User: The target is a peptidoglycan binding-like domain-containing protein from Hyphomicrobiales.

Target sequence: MPSSPDAALKVLPGNSDKFLEIAKQVQLGLYSWGYYTGEIDGIVGPATRLAISSMQADWSLNVTGTITPEVLDALKIVAE

Starting binder sequence: LAGLSKKSQKDIRILLRAMLRIFKGMEETLSDKKMSKKDRKKYKKKAKKAAKRLTKAMERIIKKKKARDA

The two are predicted to dock like this:
Amino acid sequence: MPSSPDAALKVLPGNSDKFLEIAKQVQLGLYSWGYYTGEIDGIVGPATRLAISSMQADWSLNVTGTITPEVLDALKIVAE
Amino acid sequence: LAGLSKKSQKDIRILLRAMLRIFKGMEETLSDKKMSKKDRKKYKKKAKKAAKRLTKAMERIIKKKKARDA
């Protein structure tokens, strides 16, 4: 990865396999902390967006309901 | 991982690494000297619950993939 891989990888459109892998890891982290109860399938639907919003609010992050670099860092998710 | 499809093996490997990183993050947070004893105790209680849920989630995912791949 280049010297700034996290920002570029975390927001890359059009690479569904990498996004799917990252989203599964996000769902697992959200599940572990009690924010998410759905399937760990990498699909960012309404339940996942609500879980992200709840986690962001509790952890004093900007509440966007989306996977942001801050969410990834807080959940210890590294795009390798 | 023996006996699982290649796709299932890849998914499990990715999620196991994520689980280990989450555990490491909890350990690092509990070692933070800036955290008060009250906040550390509160976090430790939540982190123990999160770790148990994480372990059970991984067991469930592996069991489900084994059933699907059988």

All structures and outcomes here are computed predictions, with nothing measured in a lab.

Would aspartate in place of the binder's Ile22, plus isoleucine in place of Leu54, change predicted binding?

Reply: Yes, this mutant is predicted to bind far more weakly. In the starting binder, Ile22 on helix 1 grazes target Gly29, Leu75 and Lys76, while Leu54 on helix 2 rests against target Leu28 and Ser32. The mutant has no reliable placement, so contacts cannot show which substitution is responsible. The starting design remains the baseline.

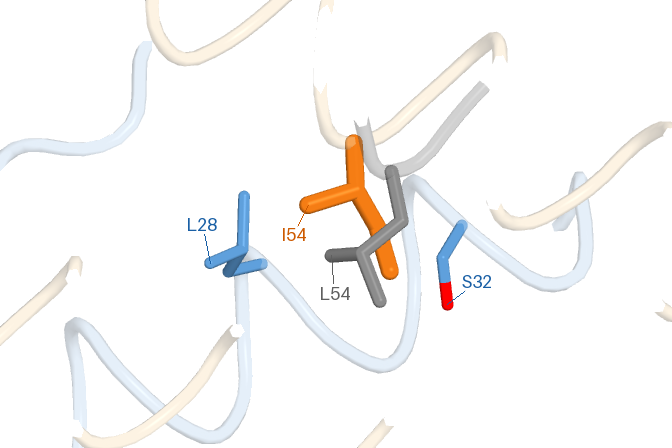
Isoleucine in place of Leu54 near target Leu28 and Ser32, with the old side chain gray, the new one orange and target residues blue. Dashes in these pictures mark polar contacts in a single prediction; a bond that most other predictions lack is treated as absent in the text.

User: How does glutamine in place of Ile14 compare with the baseline?

Reply: It probably underperforms. Ile14, on helix 1, lies against target Glu21 and Gln25. Glutamine hydrogen-bonds to that glutamate but loses Gln25, suggesting that nonpolar coverage of both is worth more than the polar bond.

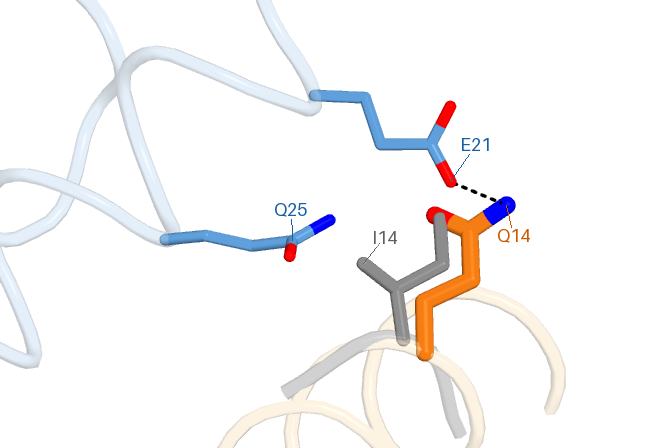
Glutamine in place of Ile14, with target Glu21 and Gln25.

User: Could glutamate in place of Asp11, with lysine in place of Ile14, tighten the predicted hold?

Reply: No, the modelled hold is far looser. The new glutamate preserves Asp11's salt bridge to target Lys24. The lysine pairs with target Glu21 but gives up target Gln25, and binder Lys10 loses its own bridge to Glu21. The two lysines may compete for one partner, though neither substitution is tested alone.

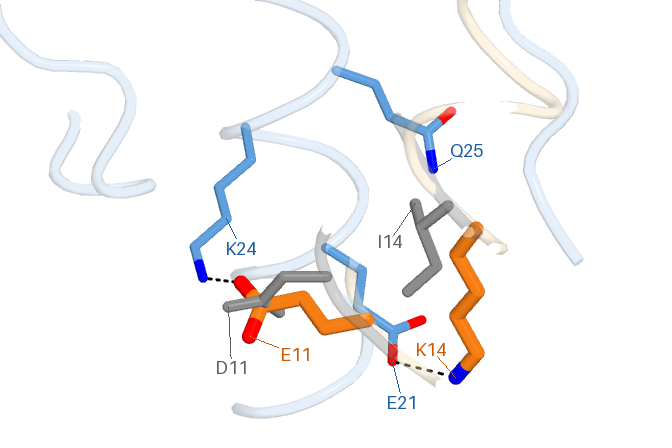
Lysine in place of Ile14 and glutamate in place of Asp11, with target Glu21, Lys24 and Gln25.

User: Would alanine in place of Leu54 alter predicted binding?

Reply: Yes, binding is predicted to strengthen, and this mutant becomes the baseline. Alanine only skims target Leu28 and Ser32, where leucine made full contact, and binder Arg21 loses its salt bridge to target Glu80. Those losses don't explain a gain; perhaps a small side chain lets helix 2 settle more comfortably.

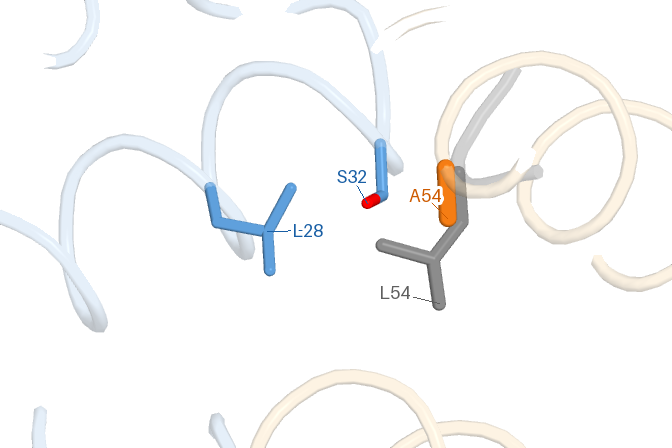
Alanine in place of Leu54, with target Leu28 and Ser32.

User: Evaluate arginine in place of Lys64.

Reply: It probably matches the baseline, so lysine stays. Lys64, on helix 2, forms a salt bridge with target Glu39, which arginine hardly reaches. That bridge seems to contribute little.

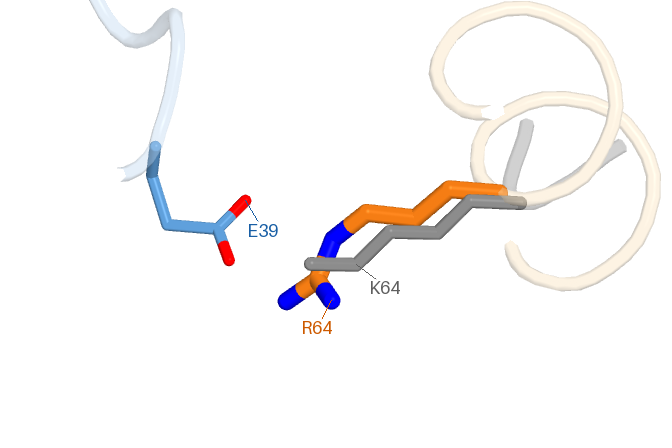
Arginine in place of Lys64, with target Glu39.

User: Could arginine in place of Lys46, with isoleucine in place of Thr55, give a tighter modelled hold?

Reply: Yes, a tighter hold is predicted, and both helix 2 substitutions join the baseline. Lysine only brushed target Trp33, whereas arginine lies against it, as its flat guanidinium group often does with aromatic rings. Binder Ala50 trades packing against target Ser32 for a backbone hydrogen bond to it. Position 55 has no lasting target contact before or after, but the credit cannot be divided.

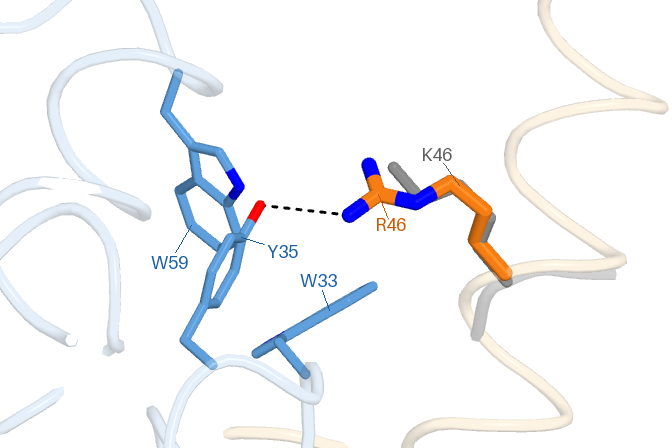
Arginine in place of Lys46, with target Trp33, Tyr35 and Trp59.

User: Would glutamate in place of Arg21 make a difference to predicted binding?

Reply: Yes, weaker binding is expected. From helix 1, Arg21 hydrogen-bonds to target Gln25 and the backbone of target Lys76, and leans on target Val78. Glutamate merely rests against Lys76, and binder Ala50 loses its hydrogen bond. The shorter, acidic side chain probably cannot replace arginine's reach and hydrogen-bond donors.

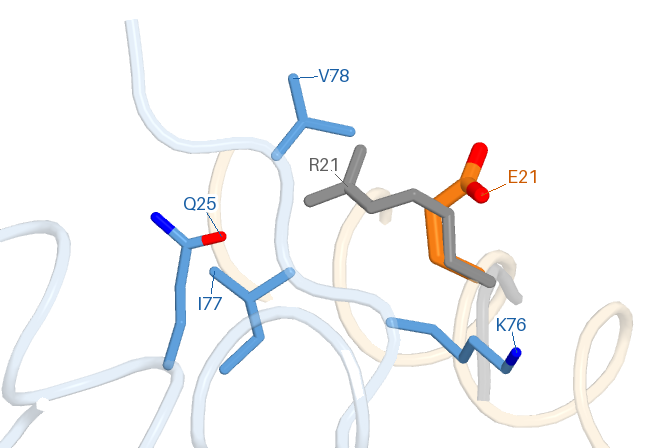
Glutamate in place of Arg21, with target Gln25, Lys76, Ile77 and Val78.

User: How does threonine in place of Arg53 measure up?

Reply: It probably falls far below the baseline. Arg53, on helix 2, hydrogen-bonds to the backbone of target Tyr31 and lies along target Tyr31, Ser32 and Gly34. Threonine loses that bond and the Gly34 contact, and binder Ala50's hydrogen bond goes too. Threonine is likely too short, and its branching near the backbone suits helices poorly.

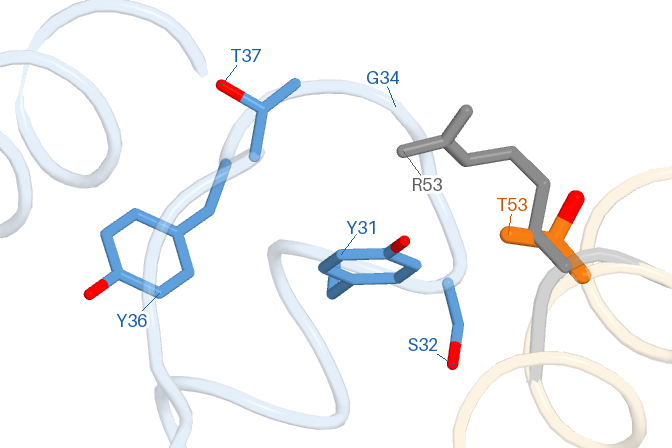
Threonine in place of Arg53, with target Tyr31, Ser32 and Gly34.

User: Could leucine in place of Ala54 tighten the predicted hold now?

Reply: No, the computed hold is looser, so alanine stays. Leucine again presses on target Leu28 and Ser32, but binder Ala50 loses its hydrogen bond to Ser32, and binder Arg53 leaves target Gly34. This supports the idea that bulk here keeps neighboring residues from seating well.

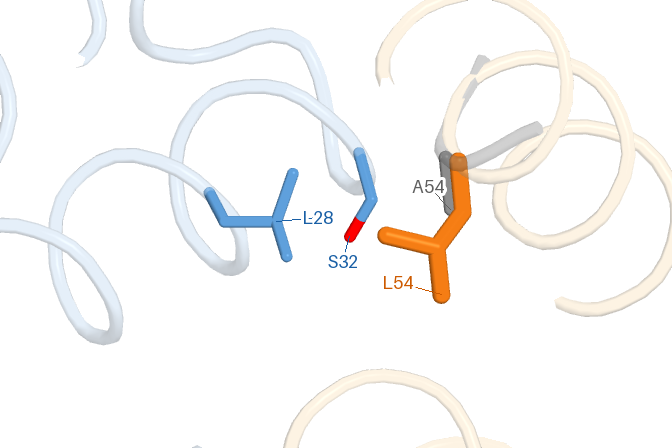
Leucine in place of Ala54, with target Leu28 and Ser32.

User: Would histidine in place of Lys10 shift predicted binding?

Reply: No, the prediction is essentially unchanged, and lysine is retained. This helix 1 position exchanges a salt bridge with target Glu21 for a hydrogen bond to it, which apparently serves about as well.

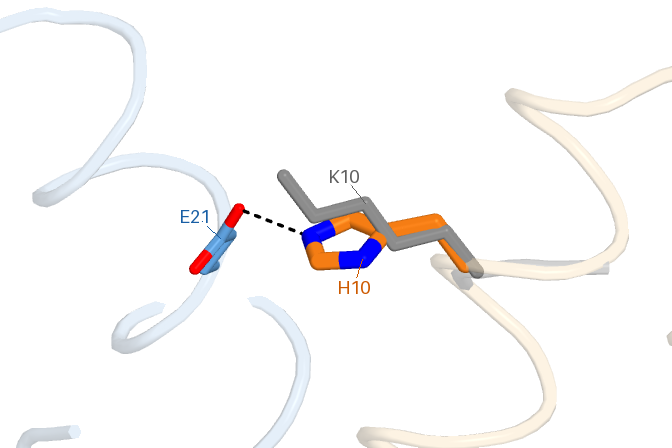
Histidine in place of Lys10, with target Glu21.

User: Evaluate isoleucine in place of Leu15 together with tyrosine in place of Lys64.

Reply: The mutant probably underperforms by a wide margin. Leu15, on helix 1, spans target Lys24, Gln25 and Leu28, while isoleucine retains only Leu28. Tyrosine loses the bridge to target Glu39. Since arginine shed that bridge harmlessly, the altered shape at position 15 is the likelier cause, though it is not isolated.

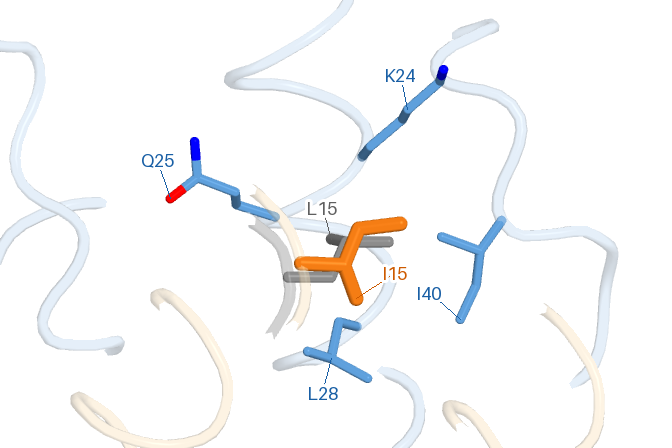
Isoleucine in place of Leu15, with target Lys24, Gln25, Leu28 and Ile40.

User: Could isoleucine in place of Leu15, paired with tyrosine in place of Arg21, firm up the modelled hold?

Reply: No, a far looser hold is predicted. Isoleucine again reaches only target Leu28, and tyrosine keeps contact with target Val78 but lacks arginine's hydrogen bonds. Both could contribute, although the recurring loss suggests that leucine's branching fits position 15 better.

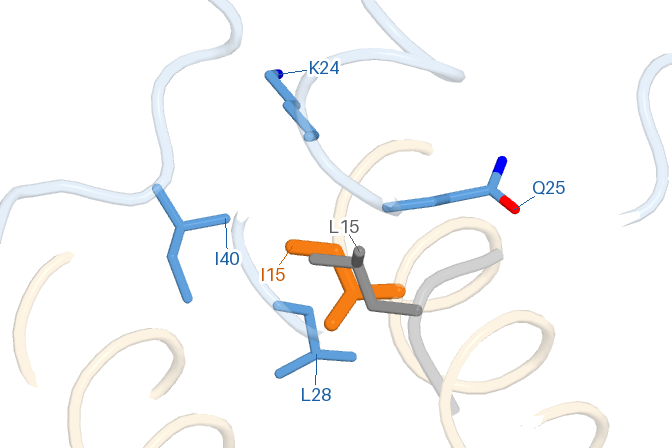
Isoleucine in place of Leu15, with target Lys24, Gln25, Leu28 and Ile40.

User: Would histidine in place of Lys10, plus tyrosine in place of Ala47, affect predicted binding?

Reply: Yes, it is predicted to be far weaker. Histidine hydrogen-bonds to target Glu21 as before and was neutral alone, which points to the tyrosine. Ala47, on helix 2, just grazes target Trp33. Tyrosine finds no stable target contact, and binder Ala50 loses both its Trp33 contact and its bond to target Ser32. The large ring may disturb how the helix sits.

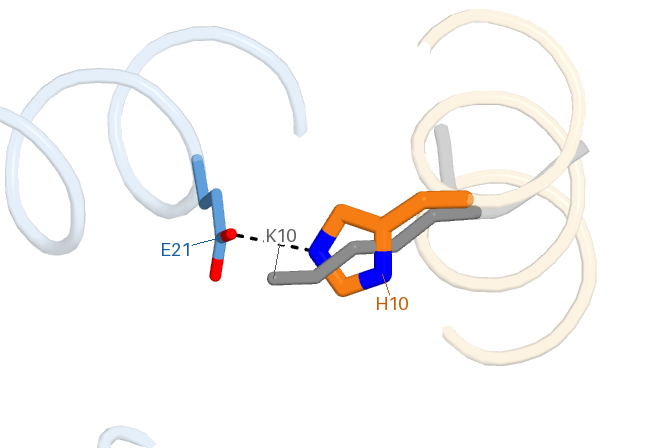
Histidine in place of Lys10, with target Glu21.

User: How does leucine in place of Ile22 compare?

Reply: It probably outperforms the baseline and is carried forward. Isoleucine only skimmed target Gly29, Ser32, Trp33, Leu75 and Lys76. Leucine settles against Leu75, and binder Arg21 gains packing against Lys76. Branching farther from the backbone seems to suit this hydrophobic spot.

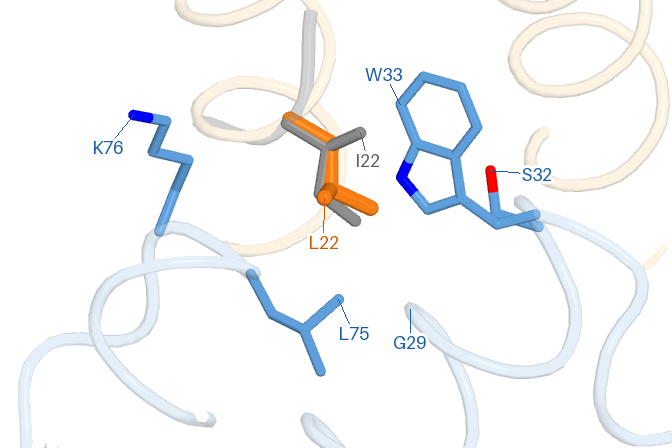
Leucine in place of Ile22, with target Gly29, Ser32, Trp33, Leu75 and Lys76.

User: Could valine in place of Leu22, with proline in place of Ala47, tighten the predicted hold?

Reply: No, the modelled hold is far looser. Valine meets target Gly29 instead of Leu75, and proline loses alanine's light touch on target Trp33. Binder Ala50 and Arg53 lose their hydrogen bonds to the target. Proline may distort helix 2 and valine may be too short, but their effects cannot be separated.

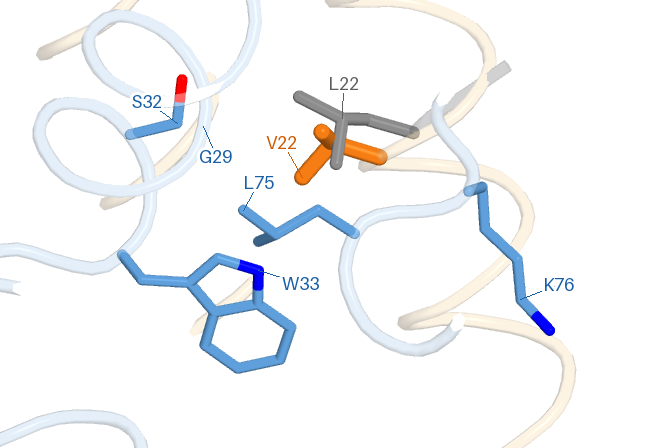
Valine in place of Leu22, with target Gly29, Ser32, Trp33, Leu75 and Lys76.

User: Would leucine in place of Met26 change predicted binding?

Reply: Yes, binding is expected to weaken. Both side chains reach target Trp33 from helix 1, but in the mutant binder Leu22 shifts from target Leu75 to Trp33, and binder Ala50's hydrogen bond disappears. Flexible, unbranched methionine may accommodate its neighbors better.

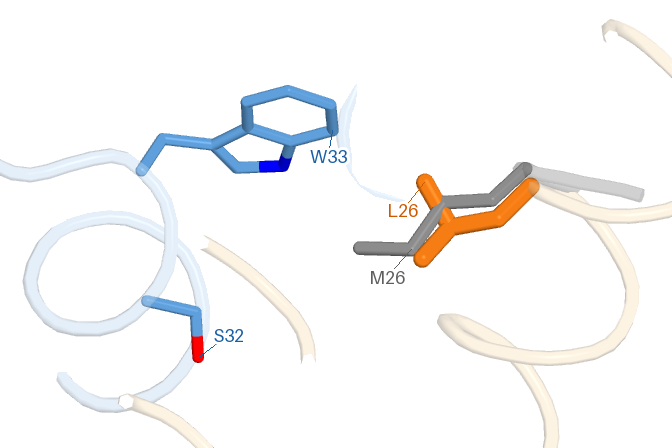
Leucine in place of Met26, with target Ser32 and Trp33.

User: Evaluate serine in place of the binder's Asp32.

Reply: It probably matches the baseline and is not adopted. Neither side chain at this loop position makes lasting contact with the target, which fits the lack of effect.

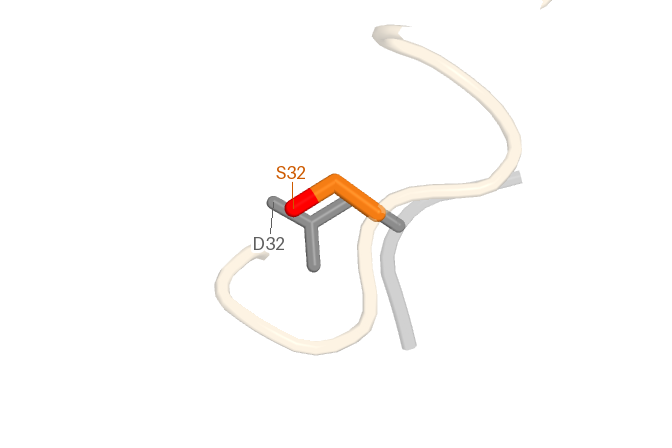
Serine in place of Asp32, with no target residue near enough to draw.

User: Could lysine in place of Arg46, with glutamate in place of Arg60, strengthen the computed hold?

Reply: No, the predicted hold stays similar, and the baseline stands. Lysine loosens the contact with target Trp33, and glutamate loses Arg60's faint contact from helix 2 to target Glu39. Unless the substitutions offset each other, Arg46 matters less than its packing suggests.

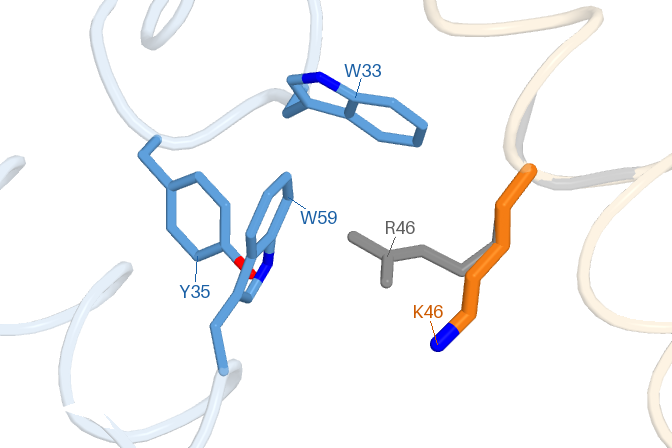
Lysine in place of Arg46, with target Trp33, Tyr35 and Trp59.

User: Would serine in place of Asp11 and serine in place of Leu22 alter predicted binding?

Reply: Yes, far weaker binding is predicted. Position 11 loses its salt bridge to target Lys24, position 22 now only brushes target Leu75 and Lys76, and binder Lys10 loses its bridge to target Glu21. Charge pairing and hydrophobic packing suffer together, so either substitution could be responsible.

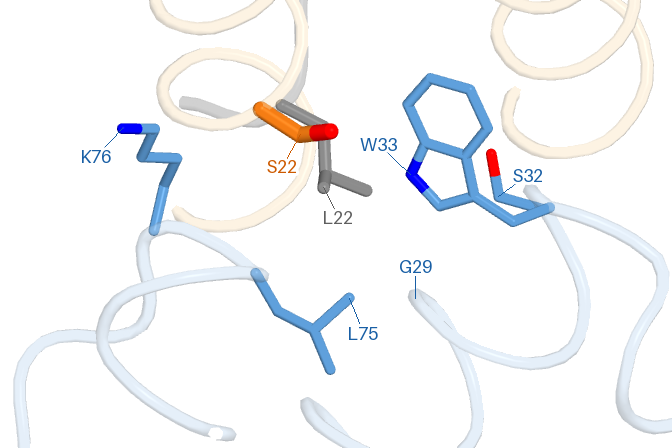
Serine in place of Leu22, with target Gly29, Ser32, Trp33, Leu75 and Lys76.

User: Which design is best overall, and what does this target want from a binder?

Reply: The best design is the last baseline: LAGLSKKSQKDIRILLRAMLRLFKGMEETLSDKKMSKKDRKKYKKRAKKAAKRAIKAMERIIKKKKARDA

It carries leucine in place of Ile22, arginine in place of Lys46, alanine in place of Leu54 and isoleucine in place of Thr55. It is predicted to bind far better than the start, with a confidently modelled interface.

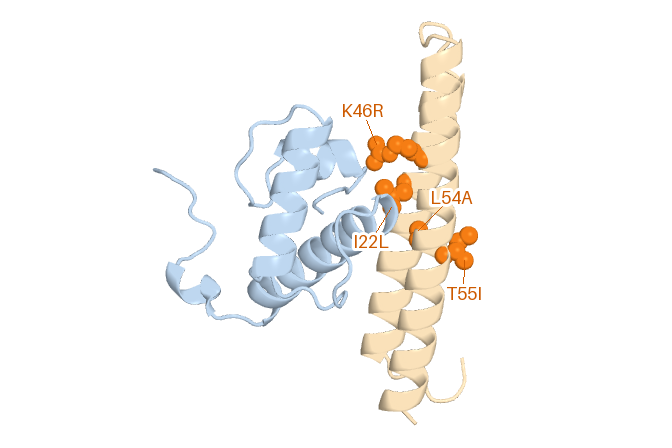
The final complex, with the target pale blue, the binder pale orange and side chains that differ from the start as orange spheres.

On binder helix 1, the predictions favor hydrophobic side chains of particular shapes: Ile14 against target Glu21 and Gln25, Leu22 against target Leu75, and Met26 against target Trp33. They also favor a long hydrogen-bond donor, Arg21, beside target Lys76 and Val78. Binder Leu15, across target Lys24, Gln25 and Leu28, and binder Asp11, paired with Lys24, look worth keeping, though that evidence comes only from double mutants.

On binder helix 2, they favor a close fit to the target stretch from Tyr31 to Gly34, with binder Arg53 bonding to its backbone and small residues at position 54 and probably 47. Binder Ala50's backbone hydrogen bond to target Ser32 is missing from many poorer mutants and may signal good seating. Binder positions 10, 32 and 64 tolerate the single substitutions tried.

The predictions argue against polar residues at binder position 14, glutamate at 21, threonine at 53 and bulk at 54. Less directly, they disfavor small or charged residues at 22 and tyrosine or proline at 47. Even exchanges among leucine, isoleucine and methionine call for care, since this surface appears to select for shape as well as hydrophobicity.